# Nanobody variants against GreA

The target is transcription elongation factor GreA from Bacteroidota.

Target sequence: MSRGFVKESDQEELPIIPPRSPLPPGETNYVTPAGLRALEEERARLEAEKQDLPGDNEDERRRAATVIDGKLNLLNQRIASARVLEPADQPQDEVRFGARVKVRQQPGNRVQEFRIVGVDEANVREKKISFTAPIARAITGLRVGETADFRLGNELRKLTVLDISYTTTE

Starting nanobody, numbered sequentially along the chain: EVQLVESGGGLVQPGRSLTLSCAASGFTSGYLNSGWYRQAPGKQRELVAAISHGSTNYADSVKGRFTISRDNAKNSIYLQMNSLRPEDTALYYCARVEPEFGRPNRVWGQGTQVTVSS

Every structure and outcome here is a computed prediction, not a laboratory measurement.

## The CDR2 and CDR3 loops

Step 1. What is the net effect on binding when the starting nanobody, the first parent, is given H53R?

Prediction: A large net loss. Binder His53 makes a backbone hydrogen bond to target Asp149, whereas the arginine variant has no reliable bound position. Arginine has the same backbone, so that contact does not explain the loss.

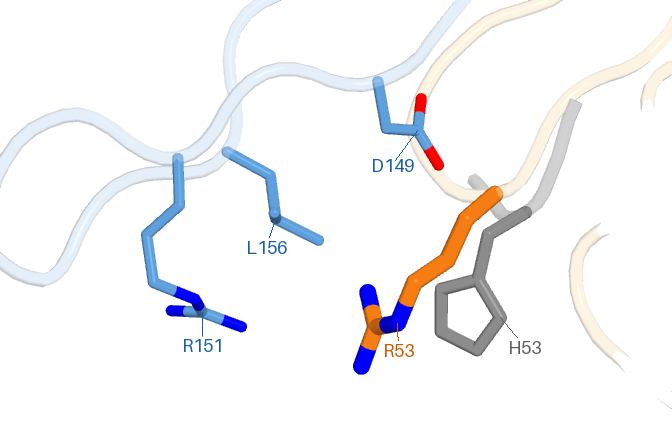
H53R overlaid on the parent's pose, with the old side chain gray, the new one orange and target Asp149, Arg151 and Leu156 blue. Dashes in these pictures mark polar contacts in a single prediction; the discussion ignores those that don't recur across predictions.

Step 2. Is R106Y positive, negative or null for affinity?

Prediction: Strongly negative. In CDR3, binder Arg106 forms salt bridges with target Glu94 and Glu146, hydrogen-bonds to the Gly141 backbone and rests against Arg143 despite their like charges. With tyrosine no convincing complex forms, probably because a neutral ring cannot replace the salt bridges.

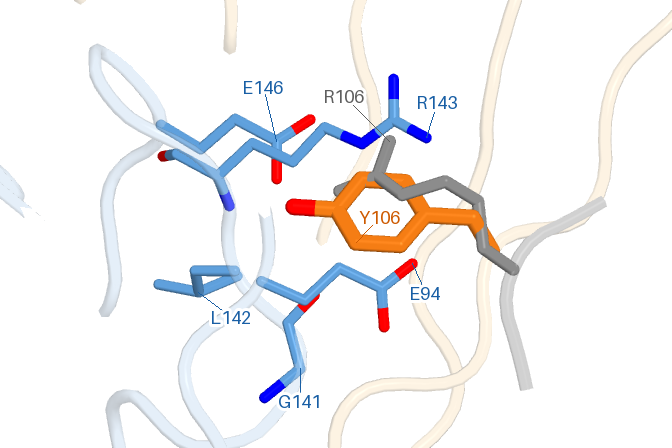
R106Y on the parent's pose, beside target Glu94, Gly141, Arg143 and Glu146.

Step 3. Up, down or flat: where does binding go after F101S and P104Y?

Prediction: Far down. Binder Phe101 lies against target Glu27, Phe131 and Arg137, and binder Pro104 against target Arg96, Thr140 and Gly141. The variant cannot be placed with confidence. Lost aromatic packing, crowding by tyrosine or a looser CDR3 could each be responsible.

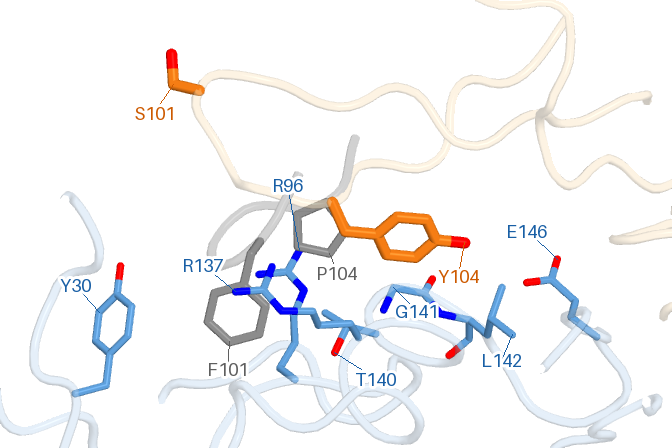
F101S and P104Y on the parent's pose, near target Arg96, Arg137, Thr140 and Gly141.

## The CDR2 tip and CDR1

Step 4. How would you characterise the impact of G54E on the bound state?

Prediction: The bound state is stabilised. Binder residue 54 keeps its backbone hydrogen bond to target Asp149 and now reaches Leu156, although binder Phe101 loses touch with target Phe131. Glutamate's methylene groups probably supply packing that glycine cannot. This variant becomes the parent.

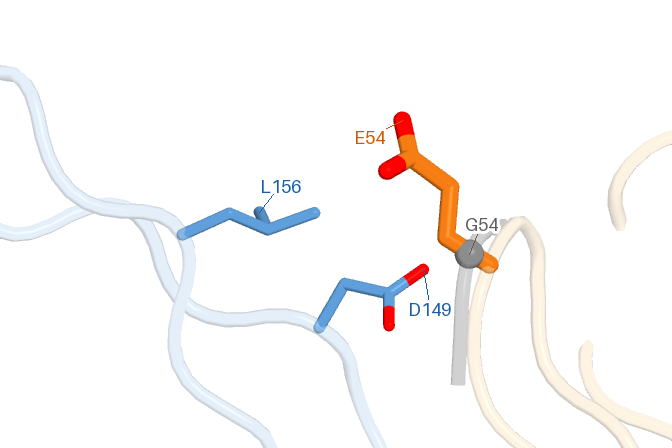
G54E beside target Asp149 and Leu156.

Step 5. Is the L32K variant likely to gain or lose affinity?

Prediction: Likely to gain. In CDR1, Leu32 has no lasting contact with the target. Lysine hydrogen-bonds to the backbone of target Arg137 and Thr140 and lies along Ala138 and Leu142. Its long chain and terminal amine seem suited to the carbonyls at this helix end.

Binder Asn33 and Glu54 also gain contacts, while Phe101 and Pro104 lose some. L32K is carried forward.

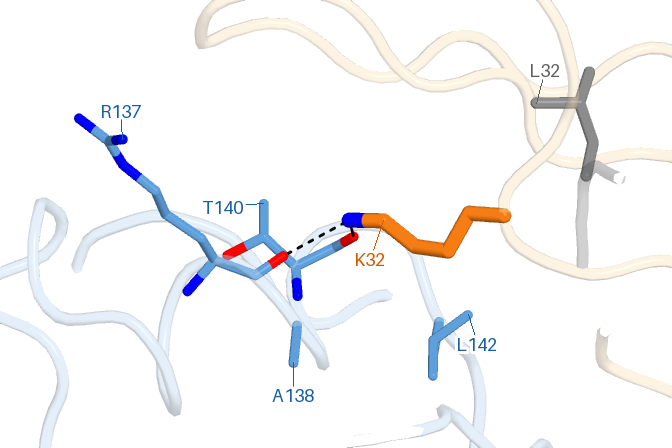
L32K with target Arg137, Ala138, Thr140 and Leu142.

Step 6. With K32L and N33R, would the binder hold the target more firmly?

Prediction: No, far less firmly. No dependable binding arrangement emerges. Leucine removes the amine that bonds to the backbone of target Arg137 and Thr140. Arginine replaces binder Asn33, which touches target Leu142 and Glu146 and bonds to the Thr147 backbone. Undoing step 5 probably hurts, but arginine's share cannot be separated out.

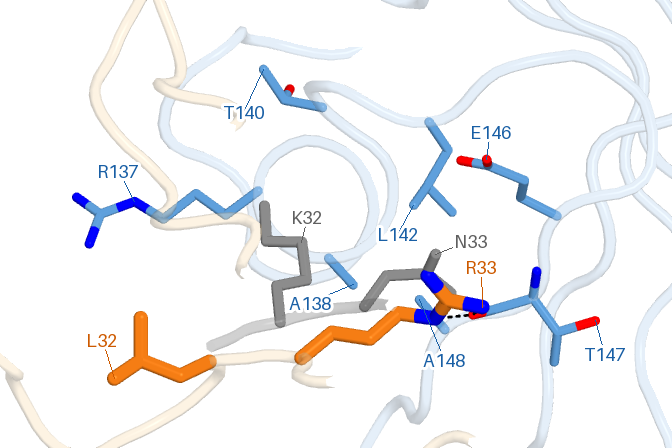
K32L and N33R near target Arg137, Thr140, Leu142, Glu146 and Thr147.

## Around the target strand from Gly145 to Asp149

Step 7. What is the net effect of N57F on binding?

Prediction: A large net loss. Binder Asn57, in CDR2, hydrogen-bonds to the backbone of target Gly145 and touches Thr147. Phenylalanine leaves the binder without a clear placement, plausibly because the ring is bulky and cannot make that bond.

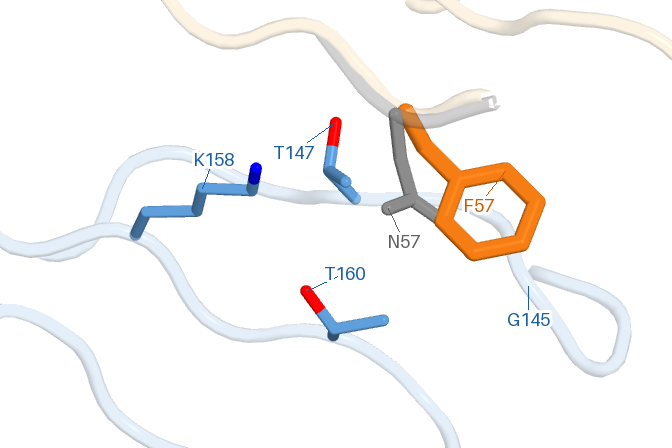
N57F on the parent's pose, near target Gly145, Thr147, Lys158 and Thr160.

Step 8. Are E54V and R106K together positive, negative or null for affinity?

Prediction: Strongly negative. The complex is no longer well defined. Valine may not reproduce the packing of binder Glu54 against target Asp149 and Leu156. Lysine keeps the charge of binder Arg106 but lacks the broad guanidinium group that links target Glu94 and Glu146. Neither change can be blamed alone.

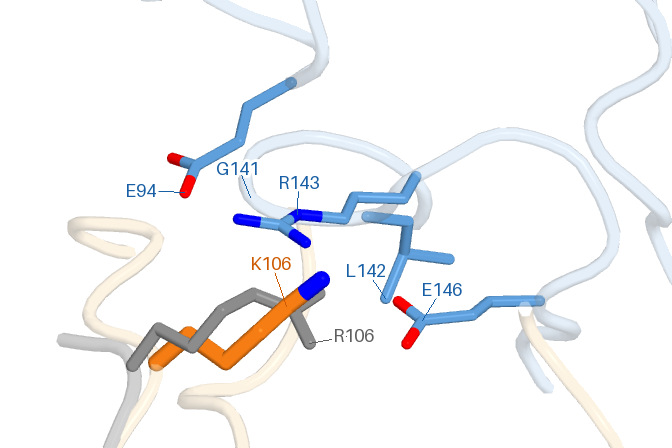
R106K on the parent's pose, beside target Glu94, Gly141, Arg143 and Glu146.

Step 9. Does binding go up, go down or stay flat after N33S?

Prediction: Up. Serine keeps the hydrogen bond to the backbone of target Thr147 but gives up asparagine's packing against Leu142 and Glu146. Binder Pro104 regains contact with target Arg96. A smaller polar residue may make the same bond with less crowding. N33S joins the parent.

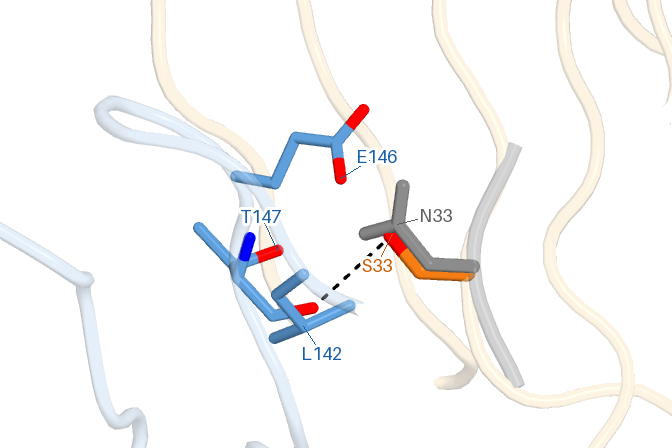
N33S with target Leu142, Glu146 and Thr147.

Step 10. How does R106Y affect the bound state of this newer parent?

Prediction: It is greatly destabilised. Binder Arg106 still pairs with target Glu94 and Glu146, and tyrosine again yields no credible complex. The changes retained in CDR1 and CDR2 apparently cannot make up for those salt bridges.

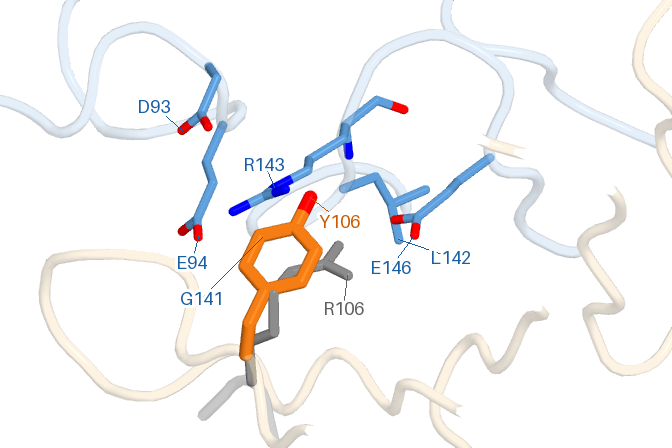
R106Y on the parent's pose, near target Asp93, Glu94, Arg143 and Glu146.

Step 11. Is the R106D variant likely to gain or lose affinity?

Prediction: Likely to lose a great deal. The binder finds no settled position. Aspartate would remove the like-charge pairing with target Arg143, but it puts a short, negative side chain where arginine engages target Glu94 and Glu146. Those acids appear to decide which charge belongs here.

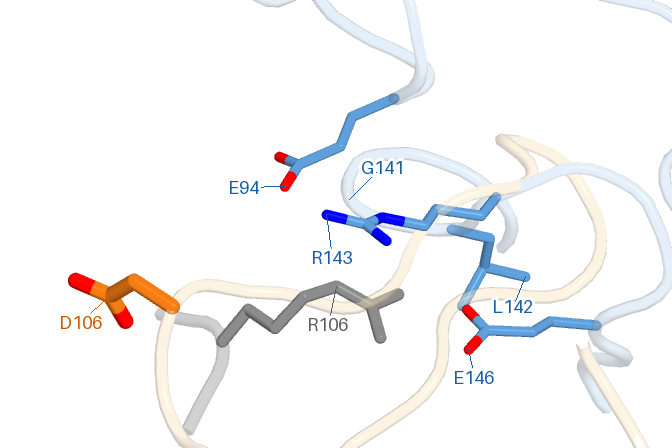
R106D on the parent's pose, beside target Glu94, Gly141, Arg143 and Glu146.

## The flanks of CDR2, together with CDR3

Step 12. Would S55T with G102P make the binder hold on more firmly?

Prediction: Yes, more firmly. Binder Thr55 keeps serine's hydrogen bond to target Asp149 and its contact with Lys158, adding packing and a backbone hydrogen bond with Thr147. In CDR3, Gly102 only grazes target Tyr30 and Thr140, whereas proline rests against Tyr30.

Binder Ser52 also gains hydrogen bonds and packing with target Thr147. Meanwhile, binder Thr56 loses its backbone bond to target Lys158, and binder Pro104 its packing against target Arg96. Threonine may favor an extended backbone and proline may stiffen CDR3, but neither is tested alone. Both are carried forward.

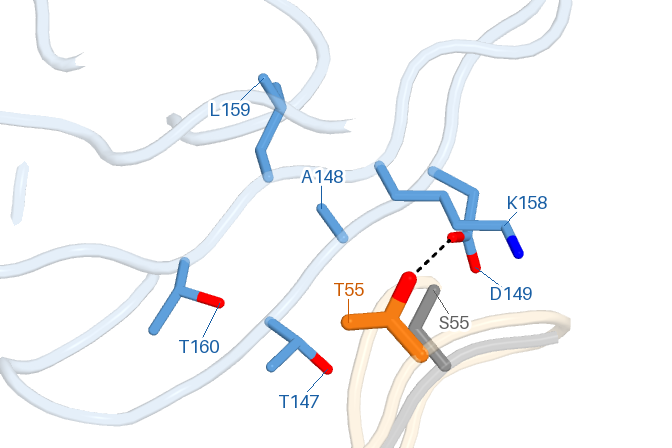
S55T near target Thr147, Ala148, Asp149 and Lys158.

Step 13. What net effect do S52L and V97L have on binding?

Prediction: A large net loss. Binder Ser52 hydrogen-bonds to target Thr147 and Asp149 and sits against Ala148, while binder Val97 touches target Gly141 and Leu142. With both enlarged, no trustworthy fit appears. Crowding at either site or loss of the serine hydroxyl could account for it.

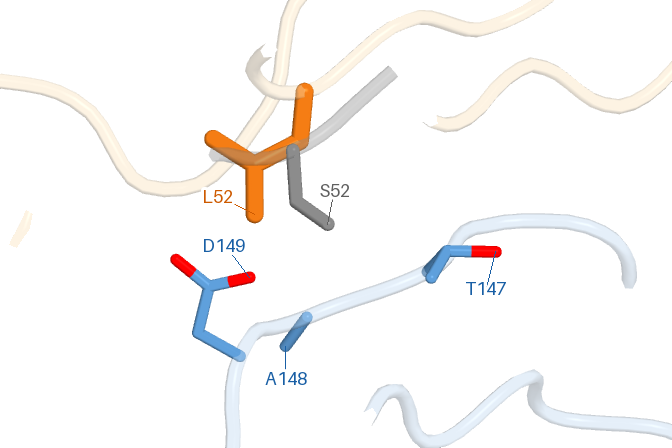
S52L with target Thr147, Ala148 and Asp149.

Step 14. Would you rate N57Y positive, negative or null for affinity?

Prediction: Strongly negative. Binder Asn57 still bonds to the backbone of target Gly145 and now touches Thr160. Tyrosine, like phenylalanine, leaves the binding position unresolved, suggesting that a hydroxyl does not make a large ring acceptable here.

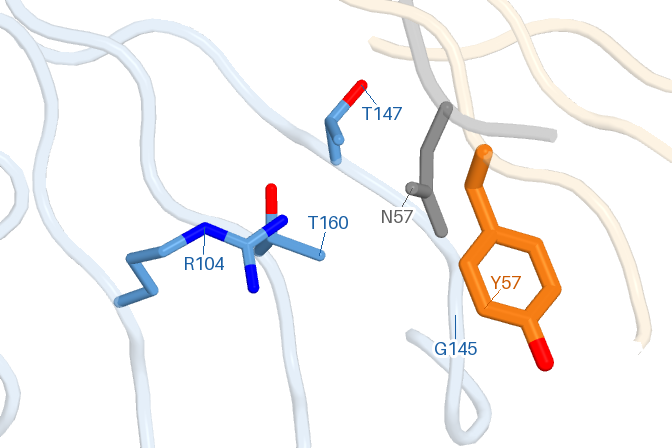
N57Y near target Arg104, Gly145, Thr147 and Thr160.

Step 15. Is binding up, down or flat after S52V?

Prediction: Far down. This change alone is enough to leave no reliable complex. Valine cannot make the side-chain hydrogen bonds from binder Ser52 to target Thr147 and Asp149, and its branch may crowd the strand. The same reasoning would fit leucine in step 13.

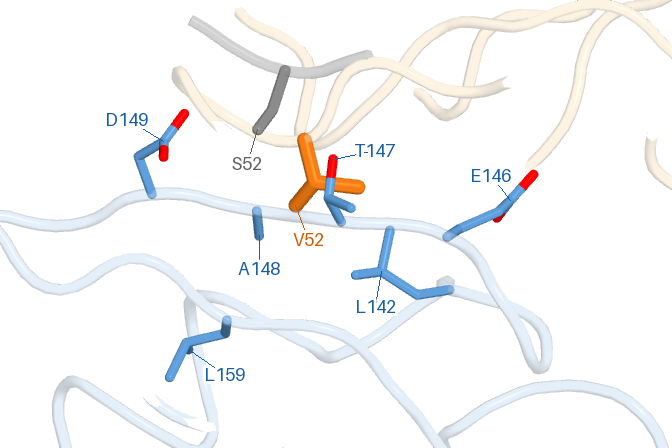
S52V on the parent's pose, near target Glu146, Thr147, Ala148 and Asp149.

Step 16. What is the impact of N57D on the bound state?

Prediction: It is destabilised, though less than by the aromatic changes. Aspartate touches target Thr147 instead of Thr160 and loses the bond to the Gly145 backbone, probably because it has no amide to donate to a carbonyl.

Binder Ser52 also loses its contacts with target Thr147. Binder Lys32 gains packing against target Ala138, and binder Thr56 a backbone bond to target Lys158, but these apparently do not compensate. The parent stays.

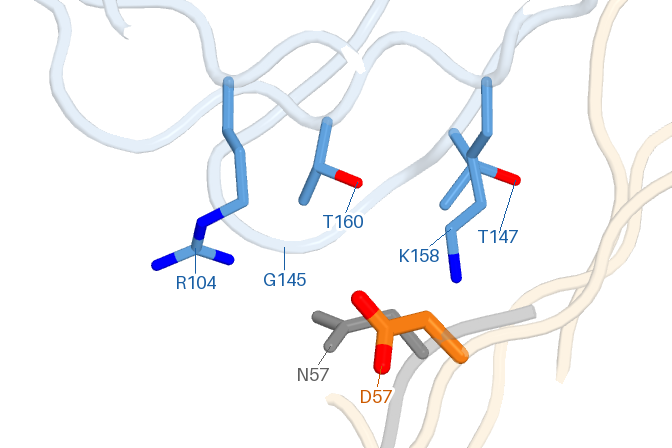
N57D near target Gly145, Thr147, Lys158 and Thr160.

## The whole interface

The best design is the step 12 variant, carrying L32K, N33S, G54E, S55T and G102P. It is predicted to bind far better than the start, with moderate confidence in the modelled interface.

Its sequence: EVQLVESGGGLVQPGRSLTLSCAASGFTSGYKSSGWYRQAPGKQRELVAAISHETTNYADSVKGRFTISRDNAKNSIYLQMNSLRPEDTALYYCARVEPEFPRPNRVWGQGTQVTVSS

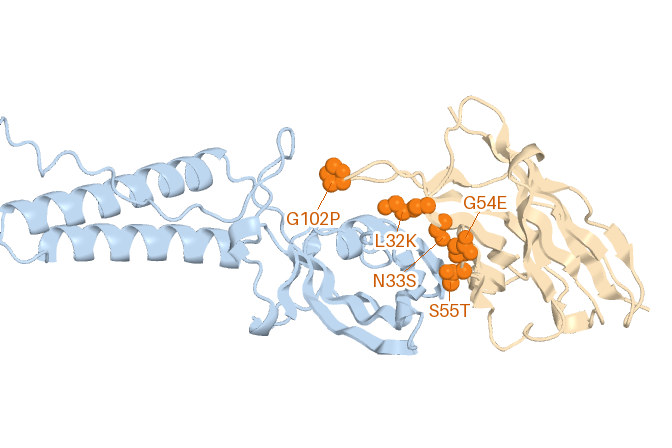
The final complex, with the target pale blue, the binder pale orange and side chains that differ from the start as orange spheres.

The predictions favor a binder that hydrogen-bonds along the target strand from Gly145 to Asp149. On the binder, that means small hydroxyl side chains at 33 and 52 and an amide donor at 57, with glutamate at 54 adding packing. On either side, they favor binder Lys32 reaching the backbone of target Arg137 and Thr140, and binder Arg106 bridging target Glu94 and Glu146. Binder Thr55 and Pro102 are supported as a pair.

The predictions disfavor branched hydrophobic residues at binder position 52, arginine at 53, aromatic rings or aspartate at 57, and tyrosine or aspartate at 106. They also lean toward keeping the binder's nonpolar Val97, Phe101 and Pro104, although these are changed only in combinations.